# Fitting an antibody to acyl-CoA-binding protein

This site on acyl-CoA-binding protein (ACBP) poses a problem of mixed chemistry. Its mostly helical surface sets glutamates and lysines beside leucines and aromatic rings. A binder must cover nonpolar surface without burying unpaired charges, and a side chain attracted to one neighbor may be repelled by the next.

Target sequence: MGLKEDFEEHAEKVKSLTKKPSDADLLILYGLFKQATVGPVNTDRPGMFSMKERAKWDAWKAVEAKSKEEAMNDYITKAKQLLEADAAAA

Starting antibody Fv: VH: EVQLVESGAEVKKPGSSVKVSCKASGGDFEHDDISWVRQAPGQGLEWMGRIAPYFELQRYAQKFQGRVTITADESTSTAYMELSSLRSEDTAVYYCARRPMRREGKVEIYWGQGTTVTVSS VL: QSALTQPASVSGSLGQSVTISCTGTSSDSGRLRYVSWYQQHPGKAPNLMIYDTNRASGVSNRFSGSKSGNTASLTISGLQAEDEADYYCSSTDKGRKWVFGGGTKLTVL

Predicted structure:
């Protein structure tokens, strides 16, 4: 299984978590997902009236130095951690 | 309770575009997947594409790539499907379908009531 | 052309059981993955009955789903008049693609 296919599989698996991930974990997944699929941030930071969008942009900015492949690997790692924690909590 | 309400029926000419809305209530719209599925008269169900609003991820069926655009407005909890370059074969009922992020260990899919789009010359 | 094959129609008498099959293609991309079943009455939106072999919330235990290899089955026992509808299977490939069967018209005799 290739890296891109593995990444996409884990992106779908996290939707099956029995508990919604924390906001912090969702932001980590978001930033890595955007870096993996788009690359470095390519928009301006949202204004203060868009606090949720600012947090998402900041999470994406925070990983801008990673290659797309590094972001895919890190996403998979984070997704596996969440899936394992979700299974243990059940 | 999760509910989906679609915009009203439309009559369109060939070559034009249509944009159908799907307003969601209940649940956590930003983290739900919204798909668009159509059904031509007397025919089966055909998936057109989906959006995951939180991740800003759109995926389209190959058949519709280039003609369909699926978007979401989180502030109004509304998803949109726009289909361009309409043909008579695009006459169908257009459904939105919402899969909420997992809750209470169950997986559910909720459907809008359908929007009839008629393309006539 | 549907990627999932269902019989065009099936019929059964009140109180009996029927089984509707759903077969993916032999290609890697057309194999069944996560299978769901939908019931659709005329003029209505589809209604989820079975998801990944589990009954959806509020669905009668007369409905059951199974999967073996590349074939899934919906079994309806104790047929009732209101079961007369169109039934669709679907498969999600890696969560990115949602494919429907061509549909099966169930007639209750």
């Amino acid at each position: 299984m290739g890296l891109k296919e593995d990444f996409e599989e884990h992106a779908e698996k996290v939707k099956s978590l029995t508990k919604k991930p924390s906001d912090a974990d969702l932001l980590i997944l978001y930033g890595l997902f955007k870096q993996a699929t788009v690359g470095p941030v390519n928009t301006d930071r949202p204004g203060m009236f868009s606090m949720k969008e600012r947090a998402k942009w900041d999470a994406w900015k925070a990983v801008e130095a990673k290659s797309k492949e590094e972001a895919m690997n890190d996403y998979i790692t984070k997704a596996k951690q969440l899936l394992e924690a979700d299974a243990a909590a059940a | 309770e999760v509910q989906l309400v679609e915009s009203g029926a439309e009559v369109k000419k060939p070559g034009s575009s249509v944009k159908v809305s799907c307003k969601a209530s209940g649940g956590d719209f930003e983290h739900d997947d919204i798909s668009w599925v159509r059904q031509a008269p007397g025919q089966g169900l055909e998936w057109m594409g989906r959006i995951a609003p939180y991740f800003e991820l759109q995926r389209y069926a190959q058949k519709f790539q280039g003609r369909v655009t699926i978007t979401a407005d989180e502030s109004t909890s509304t998803a949109y499907m726009e289909l361009s370059s309409l043909r008579s074969e695009d006459t169908a009922v257009y459904y939105c379908a919402r899969r909420p992020m997992r809750r209470e260990g169950k997986v559910e899919i909720y459907w809008g009531q359908g929007t009839t789009v008629t393309v006539s010359s | 052309q549907s990627a999932l094959t269902q019989p065009a129609s099936v019929s059964g008498s009140l109180g009996q059981s029927v089984t509707i099959s759903c077969t993916g293609t032999s290609s890697d991309s057309g194999r069944l993955r996560y299978v769901s079943w939908y019931q659709q009455h005329p003029g209505k939106a589809p209604n989820l009955m079975i998801y990944d072999t589990n009954r959806a919330s509020g669905v009668s235990n007369r409905f059951s789903g199974s999967k073996s290899g590349n074939t899934a089955s919906l079994t309806i026992s104790g047929l009732q008049a209101e079961d007369e509808a169109d039934y669709y299977c679907s498969s999600t490939d890696k969560g990115r693609k949602w494919v429907f069967g061509g549909g099966t018209k169930l007639t209750v005799l």

All complexes here are computer models, and all binding outcomes are predictions drawn from them, not measurements.

Binder residues carry HC (heavy chain) or LC (light chain), and numbering runs sequentially along each chain rather than by an antibody scheme. Each step mutates the best design so far, the template, and is compared with it.

## Step 1: LC Y34F

LC Y34F leaves predicted affinity about the same. Neither ring makes a steady target contact from this CDR-L1 position, so the hydroxyl has no evident interface role in this template. The starting design stays.

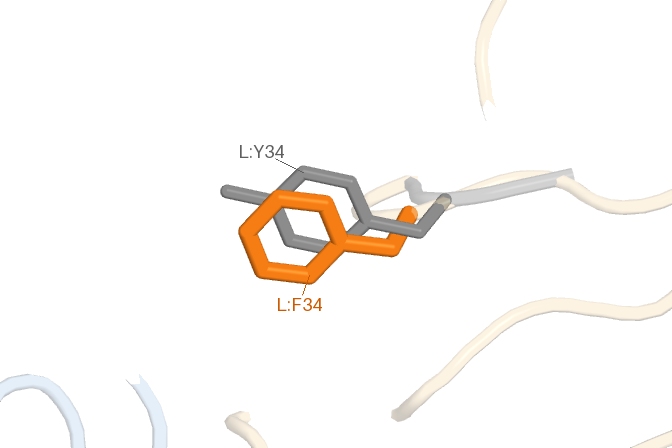
LC Y34F, with no target residue close enough to draw; close-ups show old side chains in gray, new ones in orange and target residues in blue. Throughout, dashed lines are the polar contacts of just the one model drawn; the discussion ignores those that don't recur across predictions.

## Step 2: LC D93L

LC D93L is predicted to strengthen binding greatly. Neither side chain at this CDR-L3 position steadily touches the target, but contacts appear elsewhere: HC M101 meets target L26, HC R102 forms a backbone hydrogen bond with target K20, and LC Y34 hydrogen-bonds to target S16. The benefit therefore seems indirect, perhaps through a change in how the loops sit. This variant becomes the template.

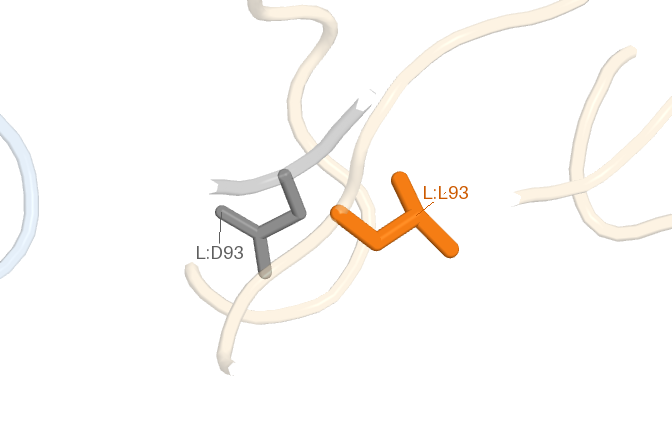
LC D93L, with the old binder laid onto the new pose and no target residue near enough to draw.

## Step 3: HC E104R

HC E104R probably lowers predicted affinity. In CDR-H3, the glutamate shares a backbone hydrogen bond with target T18, which the arginine only grazes. The salt bridge from HC D33 to target K15 also disappears. Reversing the charge may unsettle the loop beside this lysine-rich stretch of ACBP, and the glutamate stays.

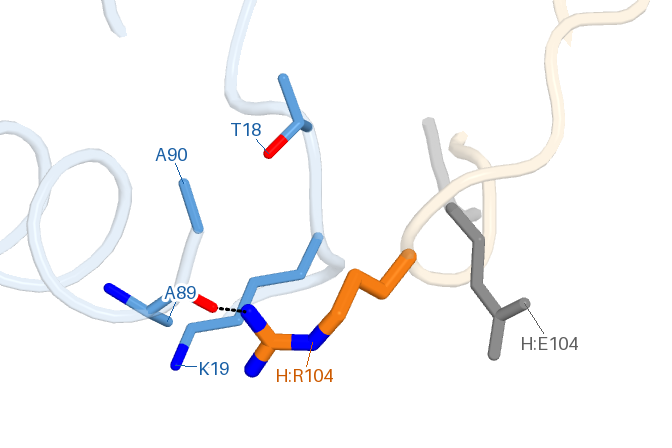
HC E104R beside target T18, K19, A89 and A90.

## Step 4: LC R33Y

LC R33Y is predicted to be harmless, though no improvement. This CDR-L1 position trades a salt bridge with target E5 for packing against target E9. The two may roughly offset each other, and the template is unchanged.

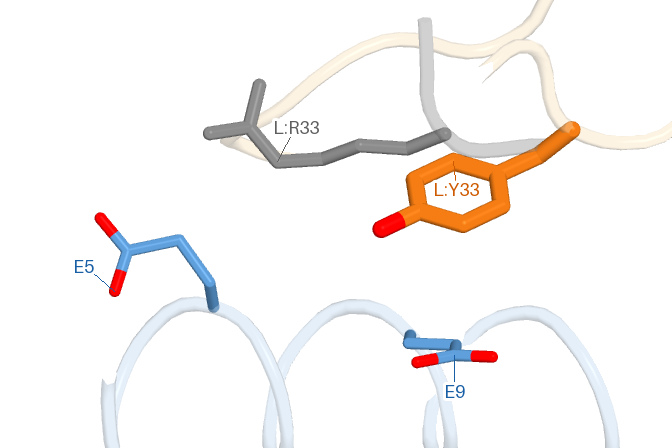
LC R33Y with target E5 and E9.

## Step 5: HC F55V

Predicted affinity falls sharply with HC F55V. The CDR-H2 phenylalanine spans target L29, Y30 and F33, whereas valine no longer reaches L29. Neighboring HC E56 also loses its hold on target Y30. A short, branched side chain apparently cannot cover this hydrophobic patch, so phenylalanine remains.

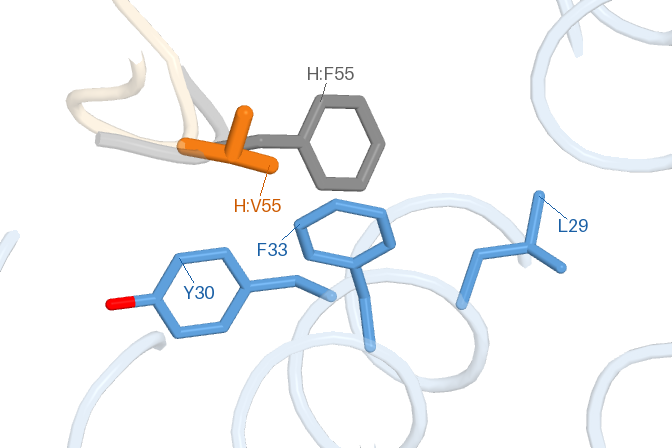
HC F55V with target L29, Y30 and F33.

## Step 6: HC P53G/Y54A

HC P53G/Y54A is predicted to weaken binding severely. In the template, HC Y54 lies against target L26, Y30 and K56, while HC P53 only brushes K56. The mutant cannot be placed reliably on the target, so its contacts are unknown. Alanine removes a ring and glycine may loosen CDR-H2, but this step cannot separate the effects. Neither mutation is kept.

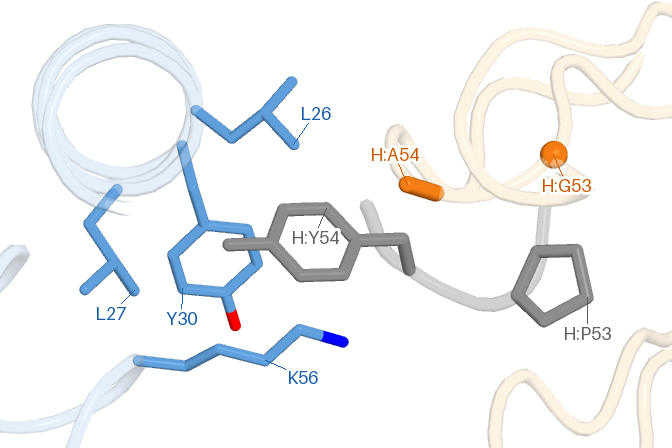
HC P53G/Y54A with target L26, L27, Y30 and K56.

## Step 7: HC H31Q

With HC H31Q, predicted affinity drops steeply. The CDR-H1 histidine rests against target K20, but glutamine only skims target K20 and L26. Hydrogen bonds from HC R102 to target K20 and from HC E56 to target Y30 are also lost. The flat ring may give support that a flexible amide cannot, and histidine is retained.

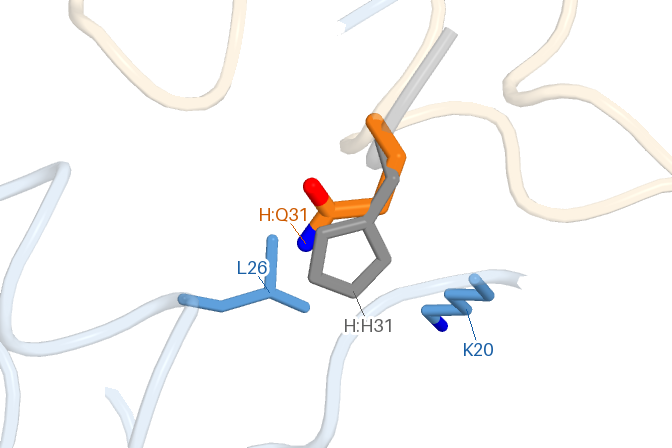
HC H31Q near target K20 and L26.

## Step 8: HC D28T/LC Y34A

HC D28T/LC Y34A is predicted to be very harmful. Threonine in CDR-H1 gives up the aspartate's salt bridge with target K20. LC Y34, which in this template lies against target E12 and K13 and hydrogen-bonds to target S16, loses all steady contact as alanine. Either loss could matter, and the pair is dropped.

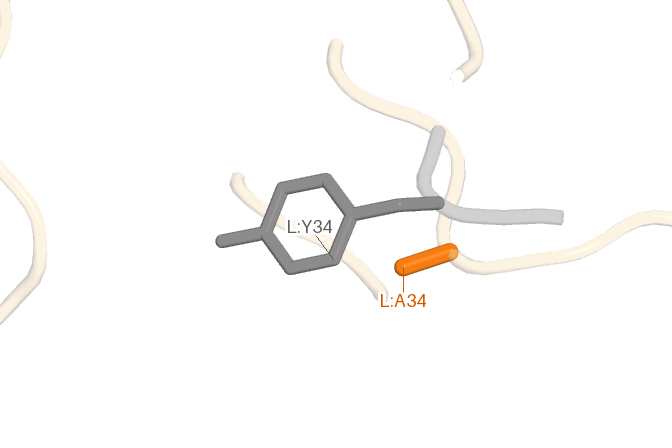
LC Y34A, with the old binder laid onto the new pose and no target residue within drawing range.

## Step 9: LC T92Y

LC T92Y makes little difference to predicted binding. Both side chains contact target E12 from CDR-L3, so the larger ring finds no new partner. CDR-H3 gains contact with target K15 but loses others, and the template keeps threonine.

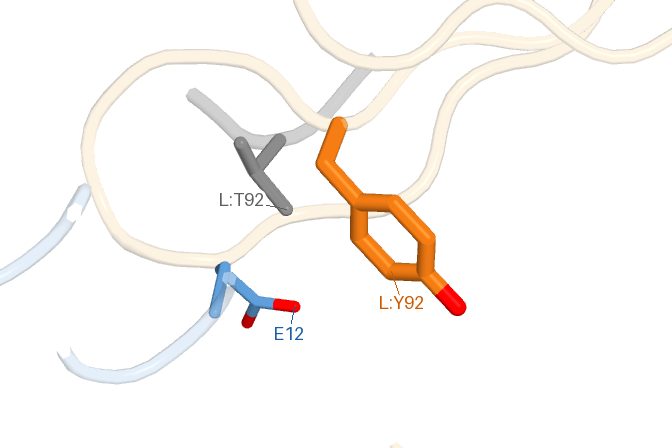
LC T92Y beside target E12.

## Step 10: HC D33Y/R102I

Predicted binding is far weaker after HC D33Y/R102I. HC D33 in CDR-H1 normally pairs with target K15, while HC R102 in CDR-H3 runs along target S16, L17 and T18, hydrogen-bonding to the S16 backbone. The mutant yields no trustworthy pose. Losing either set of polar interactions might explain this, and both original residues stay.

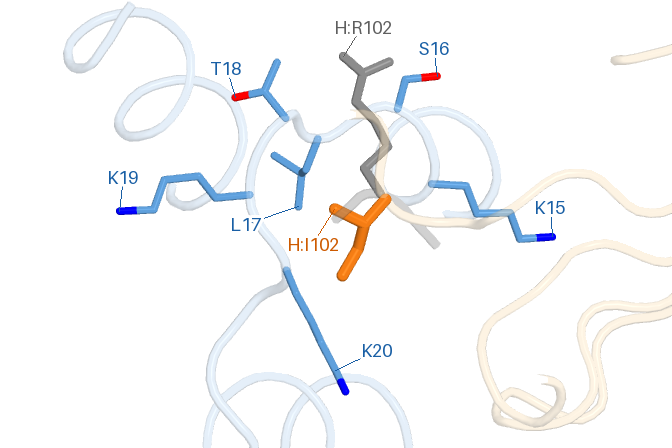
HC R102I with the target segment from K15 to K20.

## Step 11: HC G105L

Predicted affinity holds steady with HC G105L. This CDR-H3 position loses its backbone hydrogen bond with target T18, and leucine finds no lasting contact. New interactions, including a salt bridge from HC R99 to target E12, may compensate. The mutation is not carried forward.

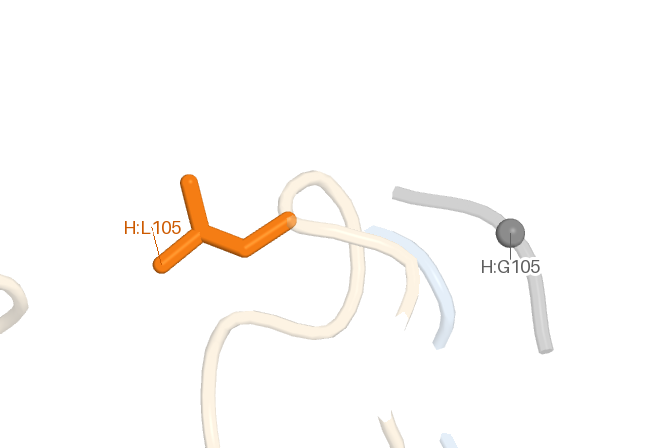
HC G105L, with the old binder laid onto the new pose and no target residue close enough to show.

## Step 12: HC E30R/E56I

HC E30R/E56I is predicted to weaken binding greatly. HC E30 in CDR-H1 forms a salt bridge with target K52, and HC E56 in CDR-H2 pairs with target K34 and hydrogen-bonds to target Y30. No reliable complex emerges for the mutant. Arginine could repel a lysine and isoleucine cannot supply polar bonds, but their shares of the loss are unknown. Both glutamates remain.

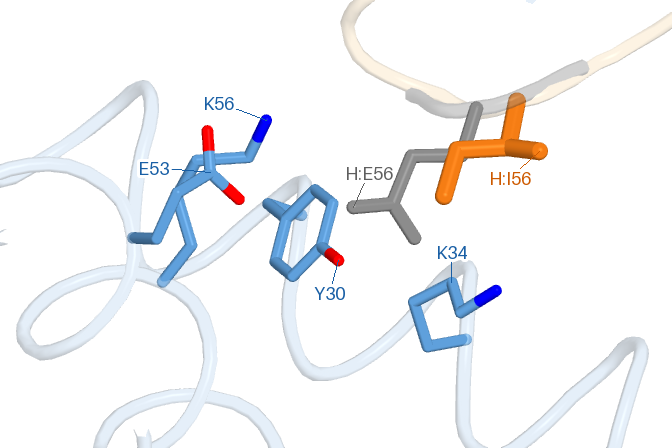
HC E56I among target Y30, K34, E53 and K56.

## Step 13: LC Y34F

LC Y34F, now on the template carrying LC D93L, raises predicted affinity greatly. Phenylalanine gives up the hydrogen bond to target S16, keeps contact with target E12 and K13, and reaches target E9. Without the hydroxyl, the ring may settle better along the carbon portions of these charged side chains.

The same mutation is neutral in step 1, where this position has no steady contact, so a substitution's value can depend on its background. This variant becomes the template.

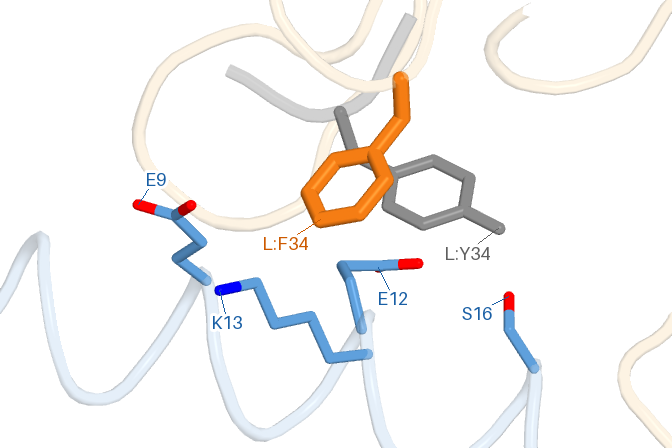
LC Y34F with target E9, E12, K13 and S16.

## Step 14: LC R96F/W98S

LC R96F/W98S is predicted to be helpful. In CDR-L3, the arginine forms a salt bridge with target E12 but also sits near the like charge of target K15. Phenylalanine keeps contact with target E8 and A11 and adds target F7 and F33, while HC R99 gains a salt bridge to E12. LC W98 has only a glancing contact with target E12, and serine makes no steady one.

Better nonpolar packing and less repulsion are plausible reasons, although neither mutation is tested alone. Both enter the template.

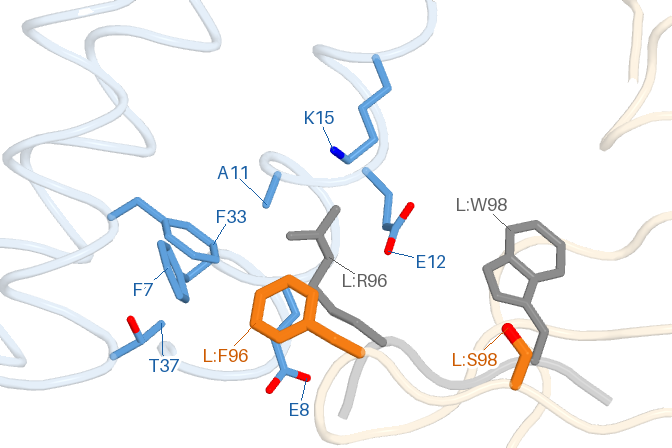
LC R96F/W98S with target F7, E8, A11, E12, K15, F33 and T37.

## Step 15: HC Y54L

HC Y54L brings a large fall in predicted affinity. Leucine still touches target L26 and keeps the backbone hydrogen bond to target K56. It loses the packing against target Y30 and K56 and the hydrogen bond to the L26 backbone. Hydrophobicity alone appears insufficient at this CDR-H2 position, and tyrosine stays.

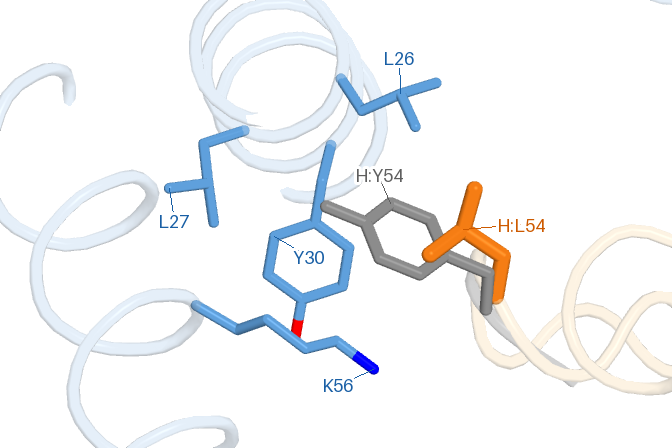
HC Y54L with target L26, L27, Y30 and K56.

## Step 16: LC S29V/K94R

LC S29V/K94R is predicted to be neutral. The CDR-L1 position has no steady target contact as serine or valine. In CDR-L3, lysine grazes target E8 and arginine grazes target E5 and E8, preserving the charge at a marginal contact. The template is unchanged.

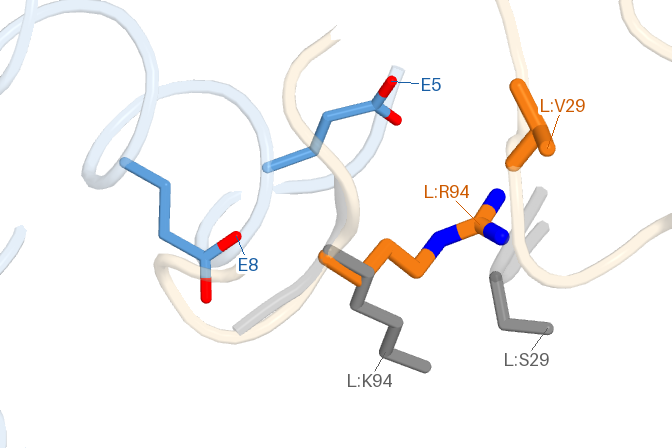
LC S29V/K94R near target E5 and E8.

## Step 17: HC P53V

Predicted affinity hardly moves with HC P53V. Proline's faint contact with target K56 disappears, and valine adds none. Proline stays, but it seems dispensable in CDR-H2. That points toward the missing tyrosine ring in step 6, without excluding an effect of glycine.

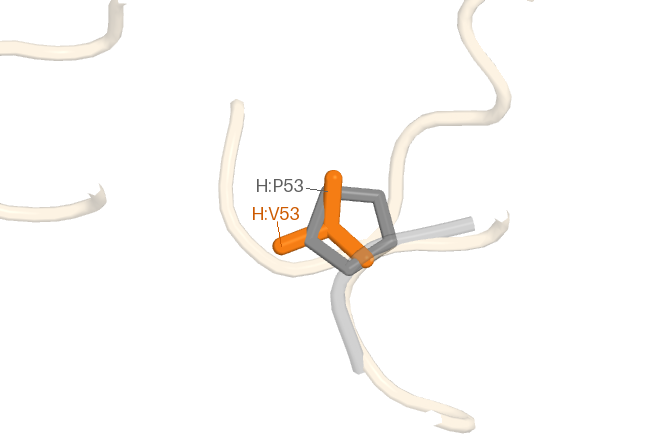
HC P53V, with no target residue near enough to draw.

## Step 18: HC Y54F

HC Y54F is predicted to be harmless. Phenylalanine loses the hydrogen bond to the target L26 backbone but preserves packing against target L26, Y30 and K56. Set beside the leucine variant, this suggests that the aromatic ring matters much more than its hydroxyl. With no gain, the template keeps tyrosine.

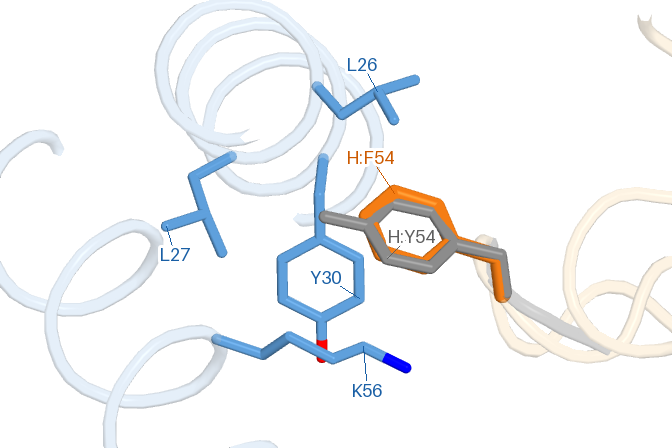
HC Y54F with target L26, L27, Y30 and K56.

## The resulting design: LC Y34F/D93L/R96F/W98S

The best design carries LC Y34F/D93L/R96F/W98S with an unchanged heavy chain. Its interface is modelled with confidence, and its predicted binding is far stronger than that of the starting design.

Final sequence: VH: EVQLVESGAEVKKPGSSVKVSCKASGGDFEHDDISWVRQAPGQGLEWMGRIAPYFELQRYAQKFQGRVTITADESTSTAYMELSSLRSEDTAVYYCARRPMRREGKVEIYWGQGTTVTVSS VL: QSALTQPASVSGSLGQSVTISCTGTSSDSGRLRFVSWYQQHPGKAPNLMIYDTNRASGVSNRFSGSKSGNTASLTISGLQAEDEADYYCSSTLKGFKSVFGGGTKLTVL

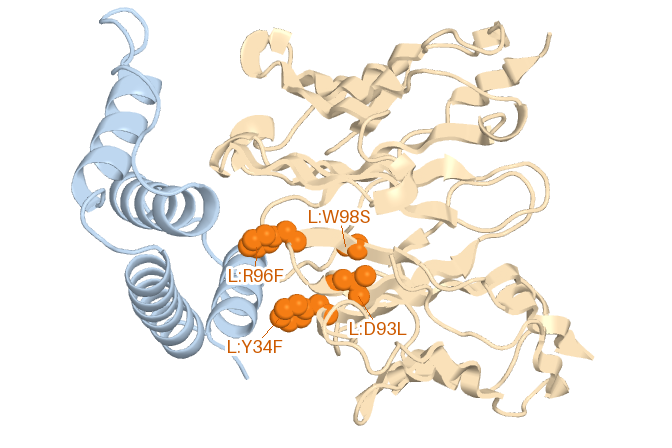
The whole final complex, with the target in pale blue, the binder in pale orange and side chains that differ from the start as orange spheres.

## What ACBP wants from a binder

The predictions favor aromatic rings against the target's helices. HC 54 takes tyrosine or phenylalanine against target L26, Y30 and K56, and HC F55 covers target L29, Y30 and F33. Phenylalanine at LC 34 suits target E9, E12 and K13 when accompanied by LC L93, which seems to act indirectly. LC F96, tested only alongside LC S98, reaches target F7 and F33.

Around these rings, the favored designs keep HC H31 against target K20 and match charges. HC D28, E30, D33 and E56 pair with target K20, K52, K15 and K34, respectively, while HC R50 and R99 pair with target E12. The case for each of those acidic residues, and for keeping HC R102, rests on contacts and double mutations, so their individual importance is uncertain.

The predictions argue against aliphatic replacements at HC 54 or 55, glutamine at HC 31, stripping away the acidic partners of the target's lysines and, less certainly, arginine at HC 104.